Researcher: The target is a DUF952 domain-containing protein from Alphaproteobacteria: MTTKTAFRLATPDRWSEVMAAGSFAGDPHDVADGFIHLSAADQVEGTLVKHYNDHERLLLVEIDLSALGETVVWEKSRGGALFPHVYGEIPVSAVRGMRHVRRNEEGDWILPADLESRS

The starting nanobody, numbered sequentially along its chain, is: QVQLVESGGGLVQAGGSLRLSCVVSGSISNVARMGWYRQAPGKQRELVAAINIFGLTYYVDSVKGRFTISKDNAKKTVYLQMNSLKPEDTADYFCNLKVFPGRIYDVWGQGTQVTVSS

Modelled complex:
Amino acid sequence: MTTKTAFRLATPDRWSEVMAAGSFAGDPHDVADGFIHLSAADQVEGTLVKHYNDHERLLLVEIDLSALGETVVWEKSRGGALFPHVYGEIPVSAVRGMRHVRRNEEGDWILPADLESRS
Amino acid sequence: QVQLVESGGGLVQAGGSLRLSCVVSGSISNVARMGWYRQAPGKQRELVAAINIFGLTYYVDSVKGRFTISKDNAKKTVYLQMNSLKPEDTADYFCNLKVFPGRIYDVWGQGTQVTVSS
């Protein structure tokens, strides 16, 4: 049995705005698609490489999917894998934790070792 | 059955303005977001602007600061205010809804032509 946890990548400044507002209702690309994009533990590195190649550090925000109920739908994306999509907003009460992620000297992203155990 | 009827297109000089309207008939309880796409001859259809149920918006870079998407829930209407129009904005404009649950579908209007003369 696996824990129902997924992750959102964000800049620290953007996430400070979210915490002050009390909920996350999406960034522009989420609005364009009609749902909030999240990543499962094994999808975080792919998201970093595909979408954050101009960044040196980000926050990795852990979201409790069980707190979101039926608004979470796992859907195929390009590439065929299922990704968690949130049809609604994410209240800050669903945030389980936040961790910095950054690149090493070779430019590779360093991810926390315990992502799958927490998911 | 959800249907979309666009209006407001036409011919306008560069620098001018138009307001597009999209009236939605039928149930909208499962709408994830509403949007306007455009397609110029020989080009792929592109998303121009979108608005979600919380009022947050998306705009393609080429229209930021010039176009405004809005909605009136009571009238079931989505608007696109287009200001400072350029010849490059000439296209067929389509209203779109993305509807869930179950990965549902895009619902499309028939389109309204916008022509911007130099």

Modeller: All structures and changes in binding here are computed, not measured.

Researcher: What do S29->A and A32->V in CDR1, with I104->V in CDR3, do to binding?

Modeller: Improvement, as predicted. Binder V104 reaches target Y87, which isoleucine did not, while binder L56 and K98 gain target G26 and G34. Position 29 stays out of contact and V32 only grazes the target. No single replacement can take the credit, but all enter the running best.

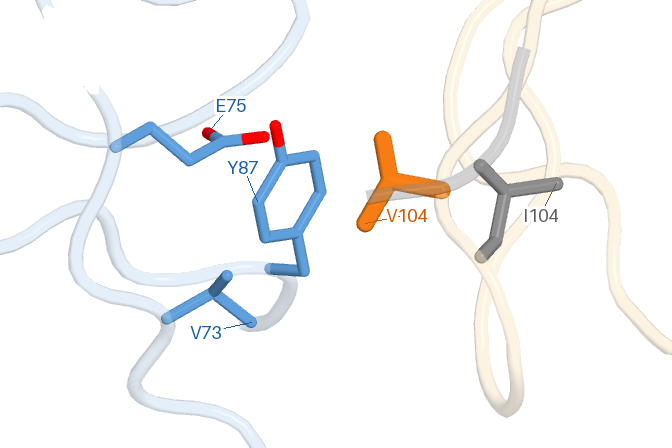
I104->V near target V73, E75 and Y87, with the old binder overlaid on the new pose: old side chain gray, new orange, target residues blue. Here and below, any dashes link polar atoms that lie close in one sampled model; some don't hold up in repeat predictions, and the text doesn't count them.

Researcher: Should I worry about L56->A and Y58->D in CDR2, with F100->L in CDR3?

Modeller: Yes, predicted binding is far worse, with no reliable pose. The original residues cover three target patches: L56 on A25 and G26, Y58 on helical P28, V31 and A32, and F100 on T71, V73 and Y87. Shrinking all three probably removes too much nonpolar contact.

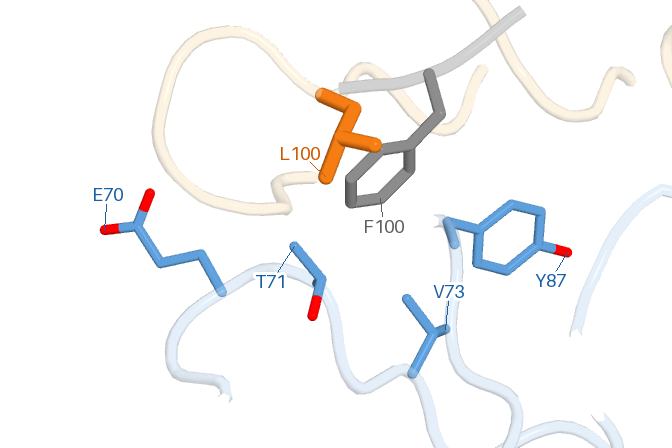
F100->L beside target E70, T71, V73 and Y87.

Researcher: What are A50->K and Y58->H, both in CDR2, likely to do?

Modeller: Likely diminish binding greatly, and no convincing pose emerges. Both original residues touch target V31. A long, charged lysine and a smaller, more polar ring may suit that hydrophobic spot poorly.

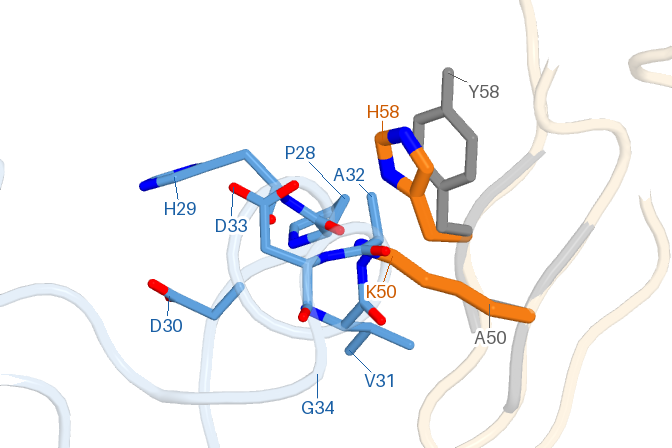
Y58->H and A50->K overlaid on the earlier pose, near target P28 through G34.

Researcher: How do F54->I and L56->V in CDR2 alter the interaction?

Modeller: It is sharply diminished in the prediction. Binder position 54 keeps target A25 and E89 but loses G88, and position 56 trades G26 for V31. These beta-branched side chains may fit the target loops less well.

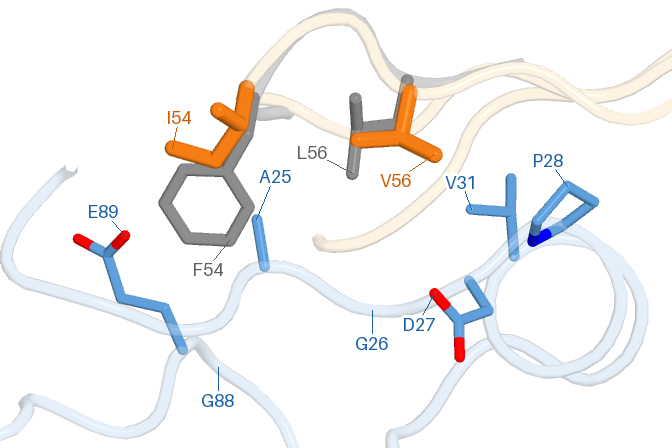
L56->V and F54->I near target A25, G26, V31, G88 and E89.

Researcher: What is the verdict on T57->V, Y58->M and V104->W?

Modeller: A steep predicted decline, without a dependable pose. Binder T57 only brushed the target, but methionine removes Y58's ring from the target helix, and tryptophan may crowd target Y87.

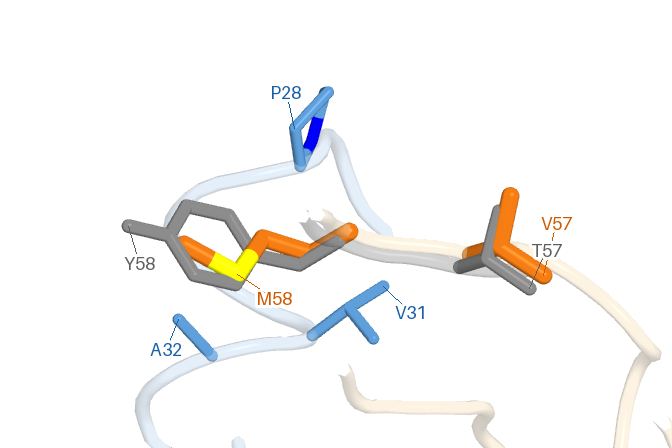
Y58->M and T57->V beside target P28, V31 and A32.

Researcher: Could P101->L and D106->E in CDR3 wreck binding?

Modeller: No, they should enhance it, and both join the running best. Neither position holds a steady contact before or after, but binder K98 gains a hydrogen bond to the backbone of target D33. The replacements may subtly reposition CDR3.

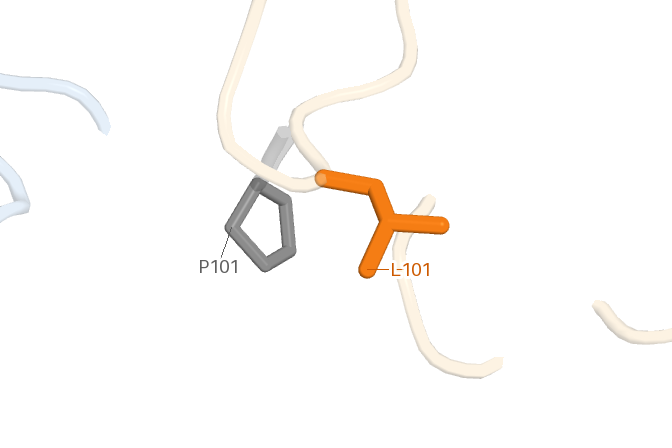
P101->L, with no target residue near enough to draw.

Researcher: What should I expect from F100->I and V104->K?

Modeller: Much weaker predicted binding. Binder K104 gains a salt bridge to target E75 and a hydrogen bond to Y87. However, I100 keeps only Y87, losing T71 and V73, and binder K98 comes off target G34. The polar gains apparently cannot offset the lost packing.

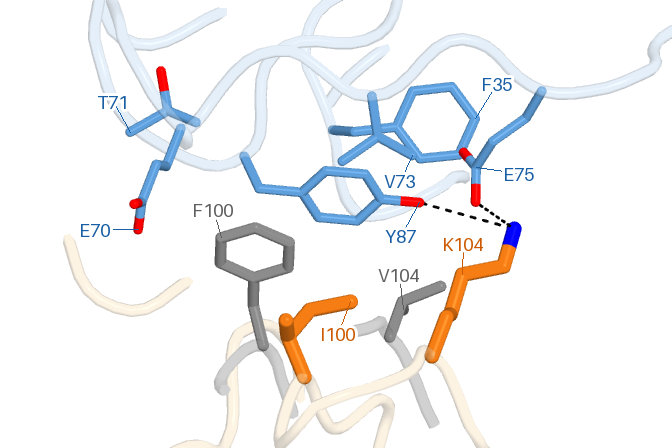
F100->I and V104->K near target T71, V73, E75 and Y87.

Researcher: How do N30->G and M34->A in CDR1, with S53 replacing I53 in CDR2, affect the interaction?

Modeller: The model has it enhanced, so all three pass into the running best. None of these positions steadily touches the target in either form, which leaves the gain unexplained by contacts.

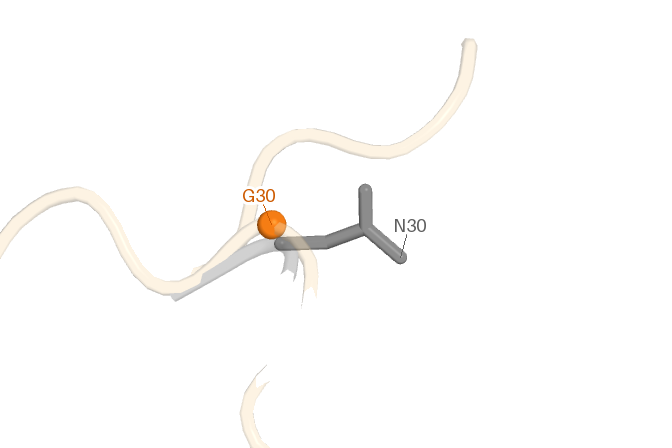
N30->G, with no target residue within drawing range.

Researcher: Sum up R33->M in CDR1, with N52->P and Y58->N in CDR2.

Modeller: A large computed decline. Binder R33 and N52 hydrogen-bond to the backbone of target A32 and A25, respectively, which methionine and proline side chains cannot do. With Y58's ring also gone, the nanobody adopts another pose, against target S16, E17, M19 and A20.

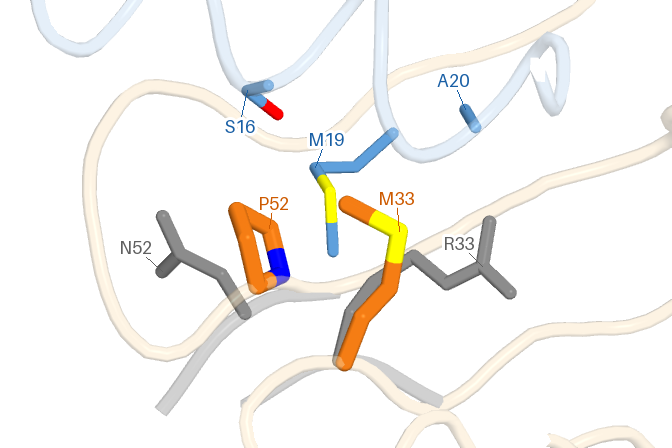
R33->M and N52->P near target S16, M19 and A20, with the old binder overlaid on the new pose.

Researcher: Are F54->S, K98->V and F100->I cause for concern?

Modeller: No, predicted binding is about the same, and the running best stays. Binder S54 swaps packing for a hydrogen bond to target E89. V98 gives up target D33 and G34 for Y87, which binder V32 now also packs against. I100 retains target T71 and Y87 but loses E70 and V73. The new contacts may balance the losses.

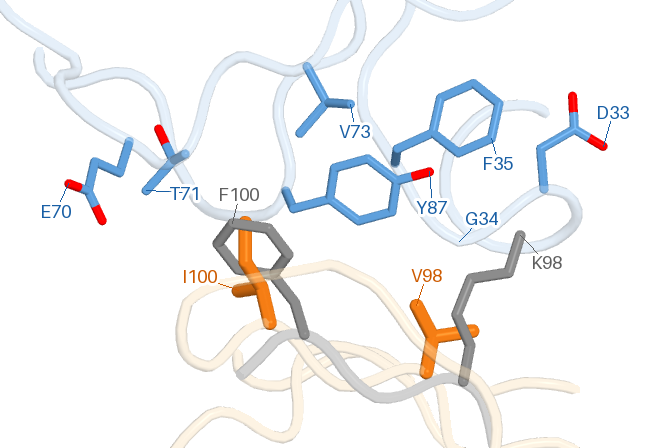
F100->I and K98->V near target D33, G34, T71, V73 and Y87.

Researcher: What are L56->N and V104->Y likely to do?

Modeller: Likely weaken binding severely. Binder N56 replaces packing on target A25 and G26 with hydrogen bonds to their backbone, perhaps poor repayment for shedding its water. Y104 still meets target Y87, but binder F100 loses E70 and T71, possibly through crowding.

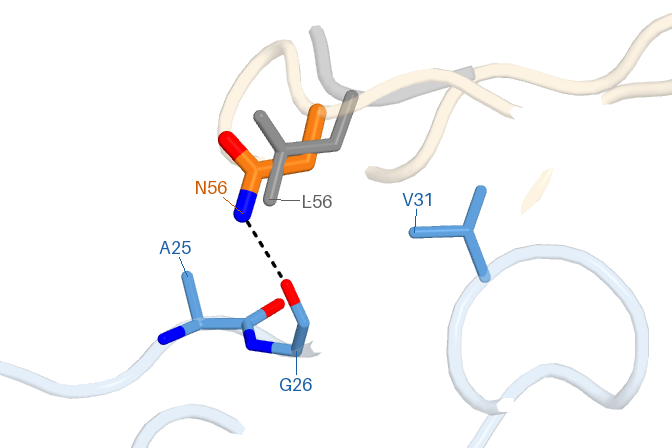
L56->N beside target A25, G26 and V31.

Researcher: How does the interaction respond to R33->V and T57->R?

Modeller: It is predicted to be greatly diminished. Binder V33 keeps target G34 but loses V31 and the hydrogen bond to A32, presumably lacking arginine's reach and donor groups. R57 skims the target just as threonine did. Binder L56 also slides off target A25, and A50 leaves V31.

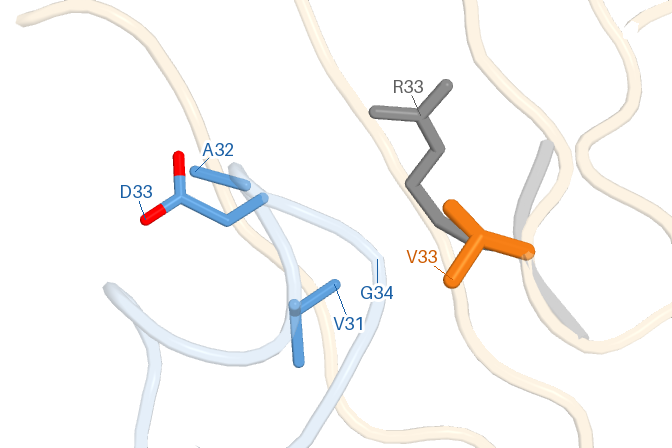
R33->V beside target V31, A32, D33 and G34.

Researcher: Briefly, what comes of R33->Y, A50->M and L56->V?

Modeller: A major predicted decline. Binder Y33 keeps its packing but hydrogen-bonds to the backbone of target F35 instead of A32. M50 and V56 both touch target V31, while binder N52 loses it and V56 loses G26. Crowding around V31 is one possible cause.

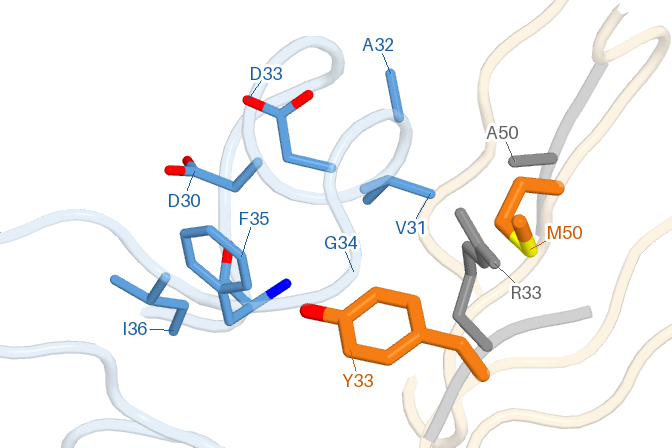
R33->Y and A50->M near target V31, A32, G34 and F35.

Researcher: Might R33->L and L56->I harm binding?

Modeller: Yes, it is expected to worsen drastically, and no pose is trustworthy. Leucine cannot supply arginine's hydrogen bond to target A32, and isoleucine's different branching may fit target A25 and G26 poorly.

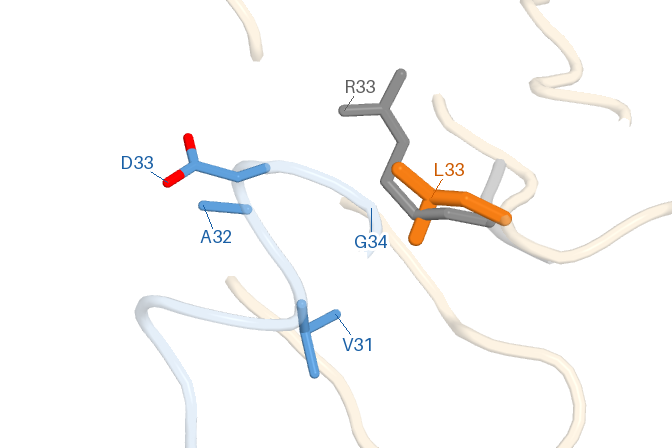
R33->L beside target V31, A32, D33 and G34.

Researcher: What's the outlook for N52->Y, T57->R and F100->Y?

Modeller: Probably far weaker binding, as the model settles on no credible pose. Tyrosine may be too large where binder N52 bonds to target A25 and touches V31. F100->Y adds a hydroxyl near target V73 and Y87, while position 57 had little contact to lose.

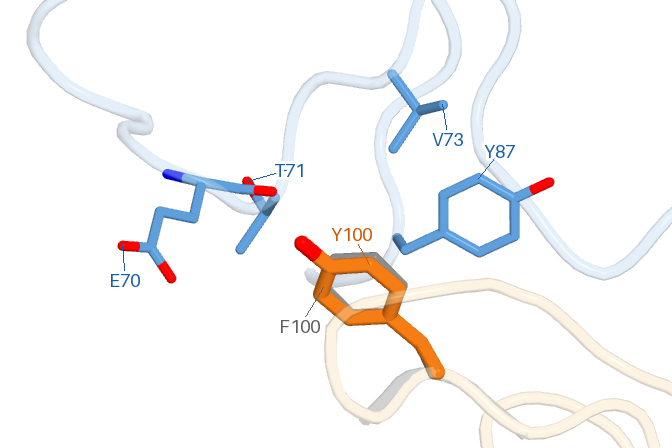
F100->Y overlaid on the earlier pose, near target E70, T71, V73 and Y87.

Researcher: State how A29->S, S53->N and L56->D alter the interaction.

Modeller: The computed interaction is much diminished. Binder positions 29 and 53 remain out of steady contact. D56 gives up leucine's packing and merely grazes target A25 and V31, which suggests that a carboxylate suits this nonpolar patch badly.

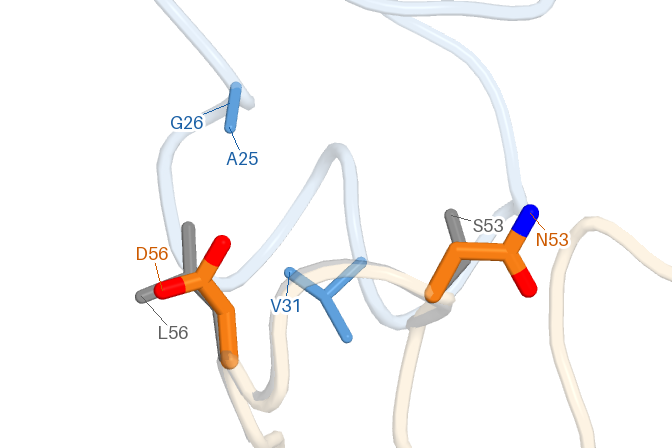
L56->D and S53->N, with target A25, G26 and V31.

Researcher: Which design is best overall?

Modeller: The mutant combining S29->A, N30->G, A32->V, M34->A, I53->S, P101->L, I104->V and D106->E. It has a confidently modelled interface and far better predicted binding than the start: QVQLVESGGGLVQAGGSLRLSCVVSGSIAGVVRAGWYRQAPGKQRELVAAINSFGLTYYVDSVKGRFTISKDNAKKTVYLQMNSLKPEDTADYFCNLKVFLGRVYEVWGQGTQVTVSS

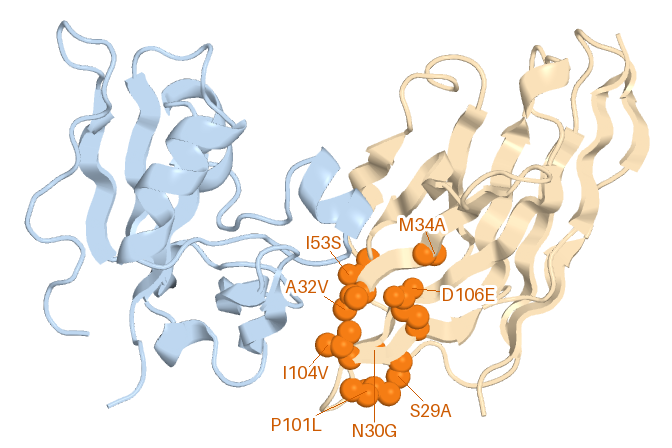
The final complex, target pale blue and binder pale orange, with side chains that differ from the start as orange spheres.

Researcher: What does this target want from a binder?

Modeller: The predictions favor nonpolar packing on target A25 through G34, secured by hydrogen bonds to its backbone. On the binder, that means aromatic Y58 and small A50 against target V31, framework L47 against A32, and leucine at 56 over A25 and G26. Binder R33, N52 and K98 provide the hydrogen bond partners.

Binder F100 and compact V104 cover target Y87, while F54 lies against G88 and E89. Positions 54, 98 and 100 have some latitude, since one joint change there was about neutral.

The predictions argue against replacing binder R33, N52, L56 or Y58, enlarging A50 or V104, or trading packing for polar contacts at 56. Every mutant changed several positions, so these individual preferences are inferences. The gains came from keeping the central contacts and adjusting the residues around them.